User: The target is bifunctional 4-hydroxy-2-oxoglutarate aldolase/2-dehydro-3-deoxy-phosphogluconate aldolase, from unclassified Candidatus Omnitrophota.

Target sequence: MDEALKFFEDQKIIAVIRASEHSDADAIAKALMDGGIKILEITPNVPQYTKLIESISKQDQVLIGFGSAIDGEQAHRAINAGARYESSHYTDKNVFTVCKNNNVIVIQGASTVNEAIEAYNLGVDLVKIYPANFLGEVPYVSRLRRSFPFLKLVPSGGVNLDNFLDYLKAGATACVVGRSLCDKALIRAHQWTEITERAKQFVQKLESLKVTR

Starting minibinder: GAEELRADTKEGQKDYAEFLERLIDEDYHRAMLKALSRIANDEDEIEAMAETGESPALQDLYAALESLGANLSDDDKELIRELVRTFAMFEVAQ

A model of the two together, with the target as the first chain:
Amino acid sequence: MDEALKFFEDQKIIAVIRASEHSDADAIAKALMDGGIKILEITPNVPQYTKLIESISKQDQVLIGFGSAIDGEQAHRAINAGARYESSHYTDKNVFTVCKNNNVIVIQGASTVNEAIEAYNLGVDLVKIYPANFLGEVPYVSRLRRSFPFLKLVPSGGVNLDNFLDYLKAGATACVVGRSLCDKALIRAHQWTEITERAKQFVQKLESLKVTR
Amino acid sequence: GAEELRADTKEGQKDYAEFLERLIDEDYHRAMLKALSRIANDEDEIEAMAETGESPALQDLYAALESLGANLSDDDKELIRELVRTFAMFEVAQ
């Protein structure tokens, strides 16, 4: 098994950083890492996102990726900055090819069963189920896993502190957490310590699951 | 108020799943996902979509679906608009 893929399987929580200012994105990344989050995702609409990727890529035991690249050149820029995975809400063959040629983990999105199978057949490493909160949530992930146990699923959309363990118990490999962790009101108020505390809550809840066997 | 928003949101989640099951063509699904992805990643656009029910991504989605061969009635466009707005409301509300 690929060591990077095992890292997703072990850490389970992928935090997406969305911010309109570089300084806010930088502060969010630090707050998340201080809270114990080990897998981070930056979208190219974050100003100077390649500088942020480069900075985070130097952190030991943290995996940084990029999300929602619109073409192969954007993917190349993120990879050259140090991104180790790509994540998107749909399947894009050009971005997939760039990532595979550069040994970067690929997480590409699907809503329907047919789309999930197509992503798997294309060769993505993980299939993102998006938007999960509109597709049947935990029961849908459970049903996909029962019918297609070879699919490695990553639900995204509406995943929060109250439901992420249920997704994992249903067989999801990892979960994408966005605004329920990186709350826009907290970002506007520059309450980075509160983002750290939320991150700790996710990590602590995950660790309690591992202890219960 | 907030109670009306929550009630509309729950109905919208159900309607979205039913709408996706009606879309047979995988290219239509992909166009929908591209629009949702664009909105999700733009903080100004997602707030405008949640508040007003309009955004450039929604208009581009209509155009993309029509270029793929869809014949969107005014009722079809209103359903899509309501689904995308409900998505945006969920994203903003946390």

Reply: All structures and outcomes here are computed predictions, untested by experiment.

User: Is predicted binding impaired by changing the binder's leucine 33 to glutamine?

Reply: Yes, it is impaired. Leu33, in helix 2, packs against the target's Tyr90. Glutamine keeps that contact and adds a hydrogen bond to the target's Glu115, which may not repay the cost of burying a polar group. The starting design remains the parent.

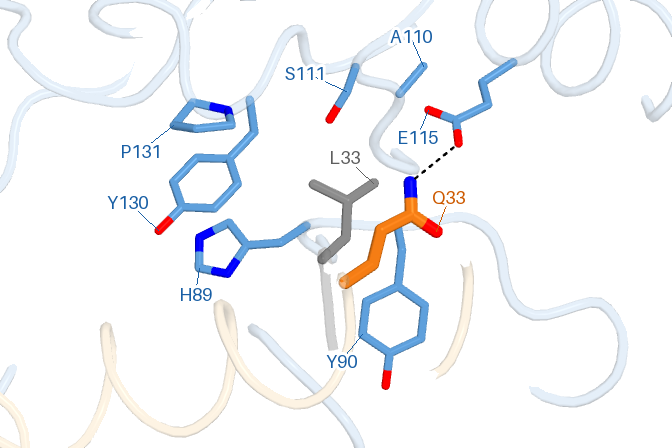
Leucine 33 to glutamine, with the old side chain gray, the new one orange, and target residues including Tyr90 and Glu115 blue. Each close-up shows one of several predicted models, with close polar atoms joined by dashes; the text follows the consensus of the predictions, so the two can differ.

User: Is the leucine 33 to tyrosine variant predicted to bind more strongly or more weakly than the parent?

Reply: Much more weakly, with no reliable bound structure. The ring may be too bulky for the space leucine fills beside the target's Tyr90. Leucine stays.

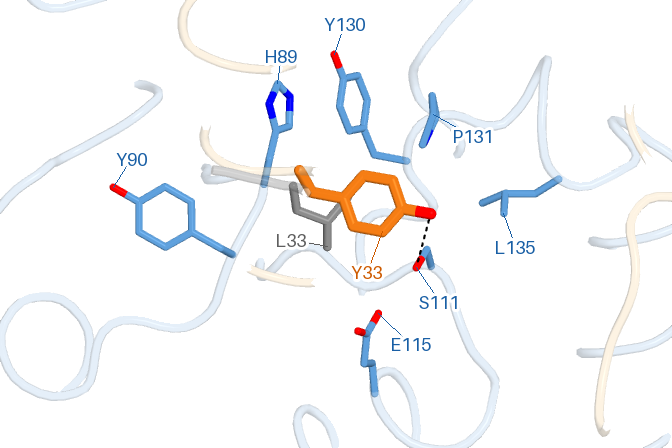
Leucine 33 to tyrosine, with the target's His89, Tyr90 and Tyr130.

User: Does combining leucine 33 to glutamine, alanine 40 to glutamate and valine 92 to alanine leave predicted binding intact?

Reply: Yes, and it improves it, making this variant the parent. Gln33 still packs against the target's Tyr90 but now hydrogen bonds to the backbone of His89 and Tyr130. Further along helix 2, Ala40 bonded to the target's Arg18 and Arg179 through its backbone alone. Glu40 keeps the Arg179 bond, forms a salt bridge with Arg18 and hydrogen bonds to Tyr130. Ala92, in helix 5, grazes the target's Lys184, while the binder's Glu47 loses its salt bridge to that lysine.

An acid beside Arg18 is a plausible source of the gain, but no substitution can be credited individually, and Gln33 alone was unfavorable.

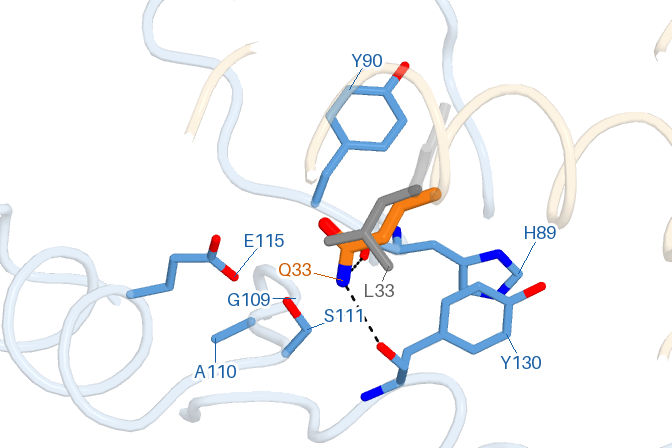
Leucine 33 to glutamine in the triple variant, with the target's His89, Tyr90 and Tyr130.

User: Is binding in the model impaired by isoleucine 24 to proline?

Reply: Not at all; it is enhanced, and Pro24 joins the parent. Neither residue makes a lasting target contact from this loop. Proline may stiffen the approach to helix 2, and the binder's Glu26 no longer sits close to the like-charged Glu115 of the target, but either explanation is tentative.

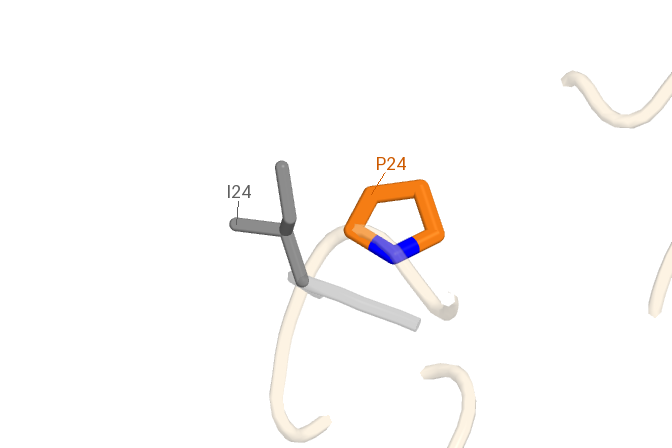
Isoleucine 24 to proline, with no target residue close enough to draw.

User: Should we expect isoleucine 46 to glutamine to give a stronger or weaker binder?

Reply: A far weaker one, so isoleucine stays. Ile46, in helix 3, only brushes the target's Arg179, whereas glutamine hydrogen bonds to its Lys184. Meanwhile the binder's Gln33 gives up its packing and backbone bond with the target's Tyr130 and bonds to Ser111. Isoleucine may support the binder's shape in a way that matters more than a new hydrogen bond.

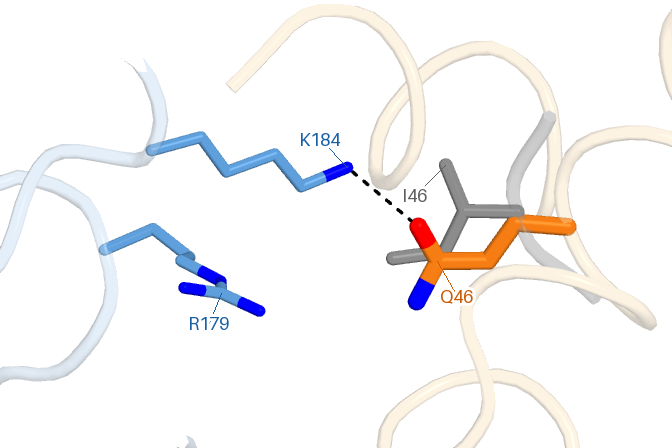
Isoleucine 46 to glutamine, with the target's Arg179 and Lys184.

User: Do glutamine 13 to arginine, serine 37 to asparagine and aspartate 42 to phenylalanine together leave predicted binding intact?

Reply: No, they impair it severely, leaving no trustworthy complex, and all are dropped. In the parent, Gln13 in helix 1 bonds to the backbone of the target's Asn133 and packs against Phe134. Ser37 in helix 2 bonds to the target's His89, and Asp42 in a loop lightly touches its Asn45 and Arg179. Each replacement is larger, so crowding is possible, but the cause cannot be singled out.

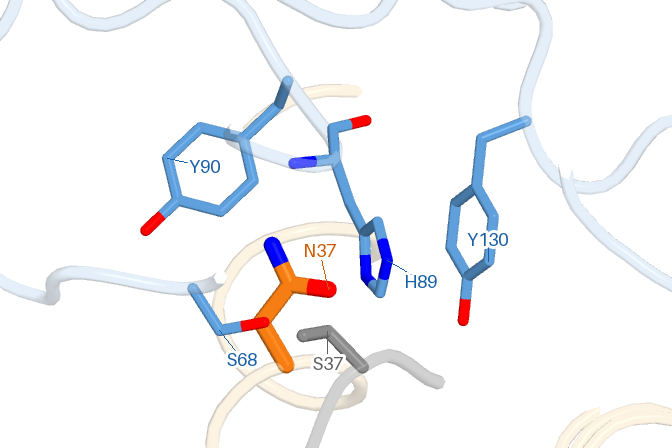
Serine 37 to asparagine, with the variant laid onto the parent's pose beside the target's Ser68, His89 and Tyr130.

User: Is computed binding impaired by methionine 89 to glutamine?

Reply: No, it is preserved. Neither side chain engages the target from this spot in helix 5, which probably explains the tolerance. With no gain, the parent is unchanged.

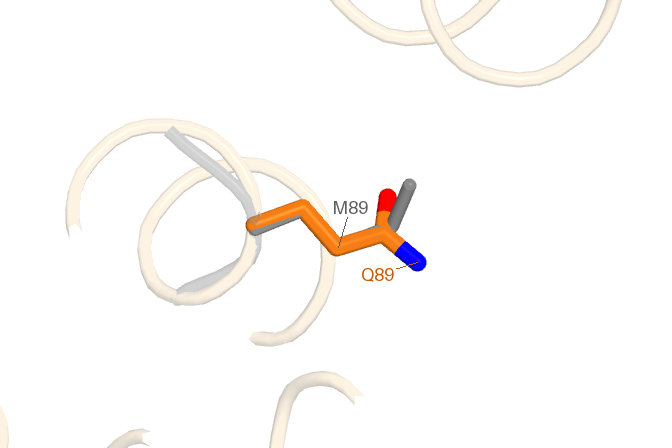
Methionine 89 to glutamine, with no target residue within drawing range.

User: Is the alanine 48 to arginine variant a stronger or weaker binder in the prediction?

Reply: Neither, it is about on par with the parent, which keeps alanine. Both residues lack a steady target contact in helix 3, so the added charge apparently finds no partner.

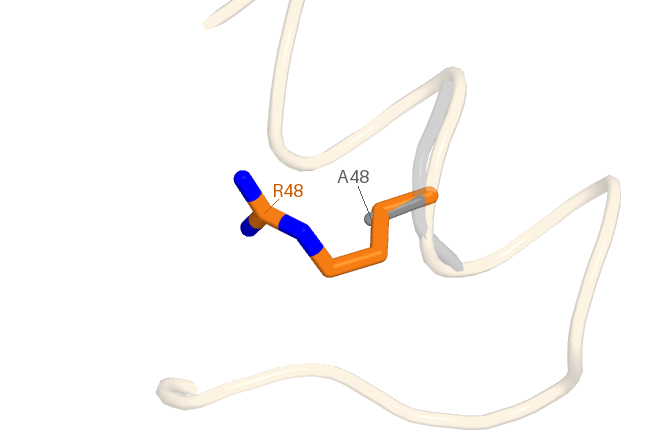
Alanine 48 to arginine, with no target residue near enough to show.

User: Does glutamate 47 to methionine leave modelled binding intact?

Reply: Yes, essentially untouched, and the parent stands. Glu47, in helix 3, only skims the target's Lys184 and Arg188 by now, and methionine skims Lys184, so the charge seems dispensable. Elsewhere, the binder's Ser37 gains a hydrogen bond to the target's Ser68, while the binder's Asn41 loses one to the target's Asn45.

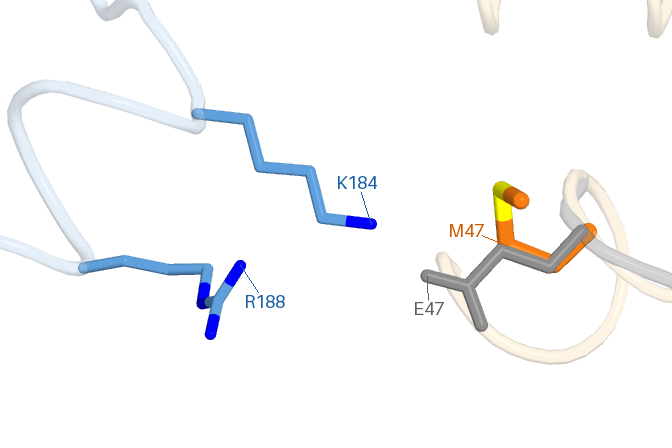
Glutamate 47 to methionine, with the target's Lys184 and Arg188.

User: Is predicted binding impaired by glutamate 91 to tyrosine?

Reply: Yes, it is impaired, so glutamate stays. Glu91, in helix 5, forms a salt bridge with the target's Arg179. Tyrosine packs against that arginine but cannot balance its charge, the likely reason for the decline. The binder's Gln33 also stops packing against the target's Tyr130.

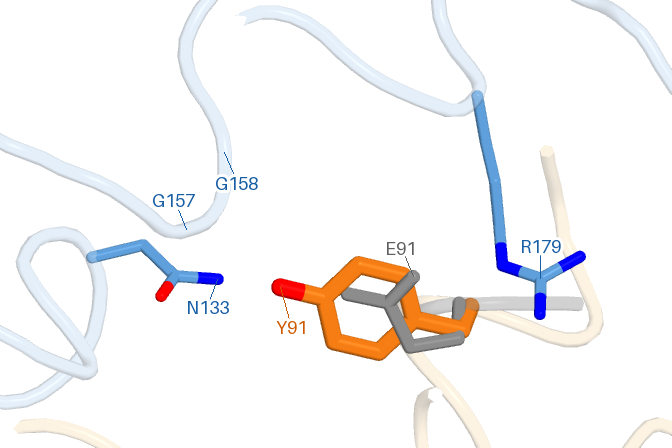
Glutamate 91 to tyrosine, with the target's Arg179, Gly158 and Asn133.

User: Is serine 37 to alanine expected to make a stronger or weaker binder?

Reply: Neither, it roughly matches the parent and is not adopted. Alanine loses serine's hydrogen bond to the target's His89 but keeps the packing there and the backbone bond to Tyr130. The binder's Glu40 picks up a bond to His89, perhaps compensating. Small size may matter more here than the hydroxyl.

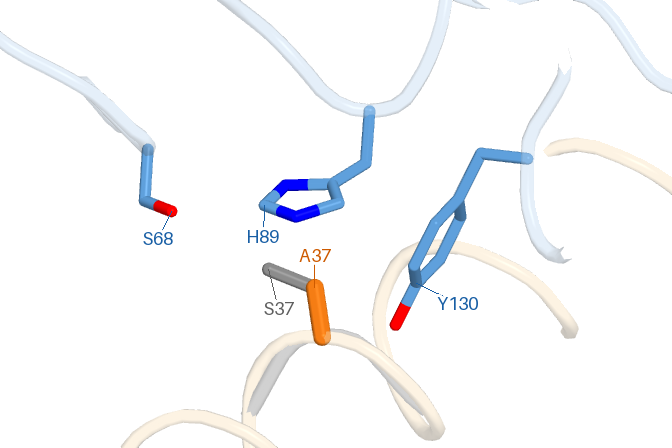
Serine 37 to alanine, with the target's Ser68, His89 and Tyr130.

User: Does the combination of glutamine 33 to glutamate, leucine 36 to tyrosine and serine 37 to arginine leave predicted binding intact?

Reply: No, it impairs it greatly, with no dependable placement on the target, and none is kept. In the parent, all three helix 2 residues contact the target's Tyr130, and Leu36 also packs against its Pro131. Glutamate lacks the amide with which Gln33 can donate hydrogen bonds to backbone carbonyls, and the other two add considerable bulk. Any of these could be responsible.

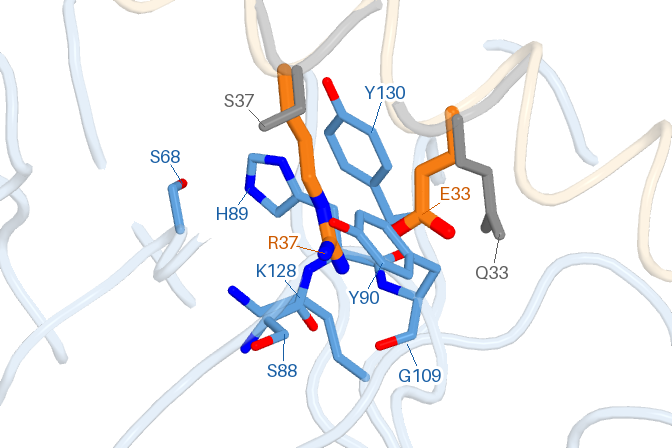
Serine 37 to arginine and glutamine 33 to glutamate, with the variant laid onto the parent's pose near the target's His89, Tyr90 and Tyr130.

User: Is binding in the model impaired by aspartate 8 to leucine?

Reply: Not at all; it is greatly enhanced, and this variant becomes the parent. Asp8, in helix 1, has no stable target contact, and leucine only grazes the target's Phe134. The larger change is in its neighbors: the binder's Thr9 now packs against the target's Asn133 and Glu137, and the binder's Gln13 trades packing on Asn133 for a hydrogen bond to Glu137. Leucine favors helices and removes a negative charge, which may help helix 1 settle against this acidic part of the target.

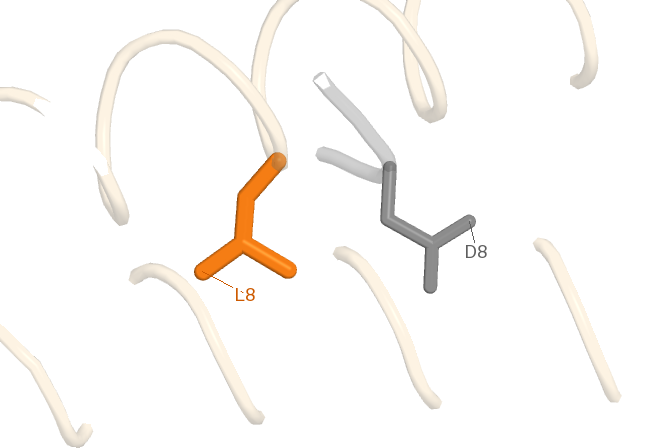
Aspartate 8 to leucine, with the old binder laid onto the new pose and no target residue close enough to draw.

User: Is the leucine 8 to valine variant predicted to be stronger or weaker than the parent?

Reply: Far weaker, so leucine stays. Valine loses the light touch on the target's Phe134, and the new contacts made by the binder's Thr9 and Gln13 disappear. Valine is also uncharged, so removing aspartate's charge is not enough. Leucine's longer reach or greater helix preference probably matters.

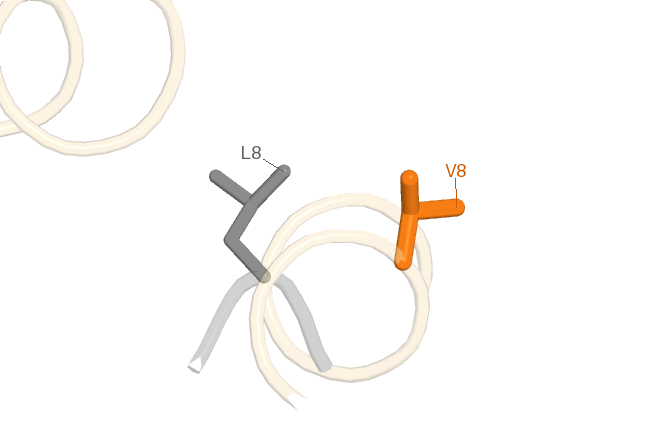
Leucine 8 to valine, with the old binder laid onto the new pose and no target residue within drawing range.

User: Does aspartate 42 to leucine leave computed binding intact?

Reply: No, it impairs it badly, and no convincing complex emerges. Asp42 makes only a glancing contact with the target's Asn45, too little to explain the loss. Aspartate may shape the loop between helices 2 and 3, which would also fit the poor result of the variant containing Phe42. It stays.

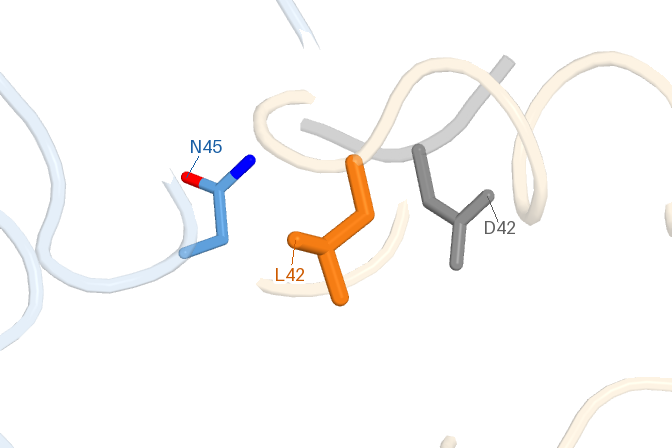
Aspartate 42 to leucine, with the target's Asn45.

User: Is predicted binding impaired by glutamine 94 to asparagine?

Reply: Yes, heavily, so glutamine is retained. Gln94, the binder's last residue, packs against the target's Arg179. Asparagine has the same amide on a shorter chain and only brushes the target's Arg179, Asp183 and Lys184, suggesting that length is needed for that packing.

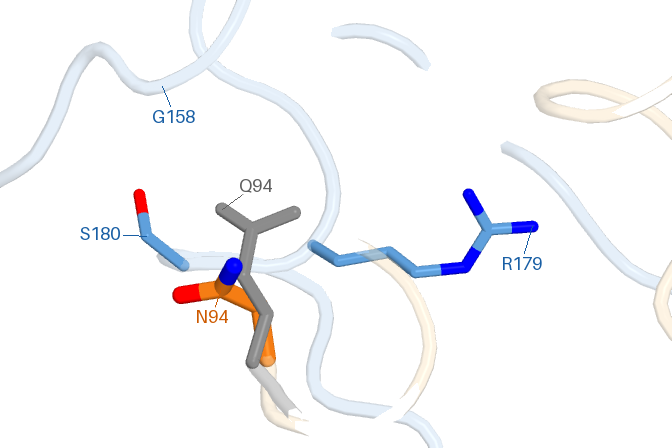
Glutamine 94 to asparagine, with the target's Gly158, Arg179 and Ser180.

User: Is the lysine 34 to isoleucine variant a stronger or weaker binder in the model?

Reply: Neither, it is about level, and lysine stays. Both residues pack against the target's Tyr90 from helix 2, so hydrocarbon contact seems to count more than charge. The binder's Arg30 gains a bond to the backbone of the target's Thr91, while the binder's Gln33 loses packing against the target's His89.

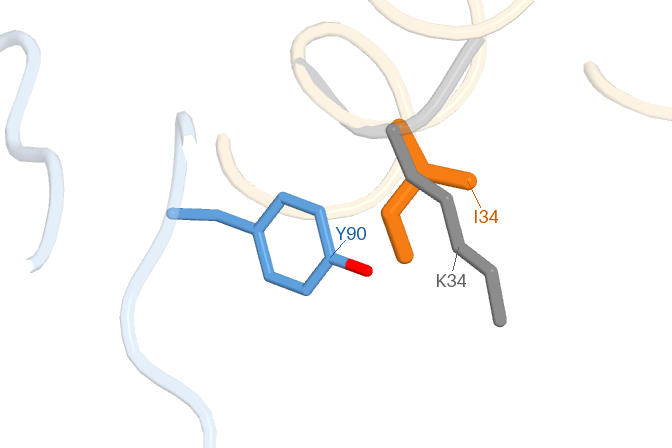
Lysine 34 to isoleucine, with the target's Tyr90.

User: Which design comes out best, and what does this target want from a binder?

Reply: The best carries Leu8, Pro24, Gln33, Glu40 and Ala92. It is predicted to bind far better than the starting design, with a confidently modelled interface.

Final sequence: GAEELRALTKEGQKDYAEFLERLPDEDYHRAMQKALSRIENDEDEIEAMAETGESPALQDLYAALESLGANLSDDDKELIRELVRTFAMFEAAQ

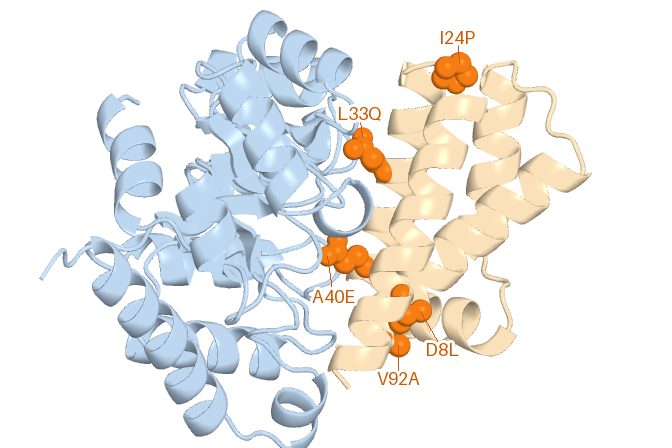
The whole final complex, with the target pale blue, the binder pale orange and side chains that differ from the start as orange spheres.

The predictions favor acids facing the target's arginines: Glu40 at Arg18, and Glu43 and Glu91 at Arg179, with the full length of Gln94 packed alongside. Helix 2 lies against the target's His89, Tyr90 and Tyr130, using Leu36, a small residue at 37, a side chain able to pack at 34, and Gln33, which is favored only in the company of Glu40 and Ala92.

The target's Phe134 is covered by the binder's largely hydrophobic Tyr16, Leu83, Thr86 and Phe87, while the binder's Thr9 and Gln13 meet the target's Asn133 and Glu137. Binder residues with little or no direct contact matter too, with Leu8, Pro24, Asp42 and Ile46 all preferred, whereas 47, 48 and 89 tolerate the substitutions tried.

The predictions argue against tyrosine at 33 or 91, valine at 8, leucine at 42, glutamine at 46 and a shorter side chain at 94. They also suggest caution with bulk at 36 and 37, though that evidence comes only from combined substitutions.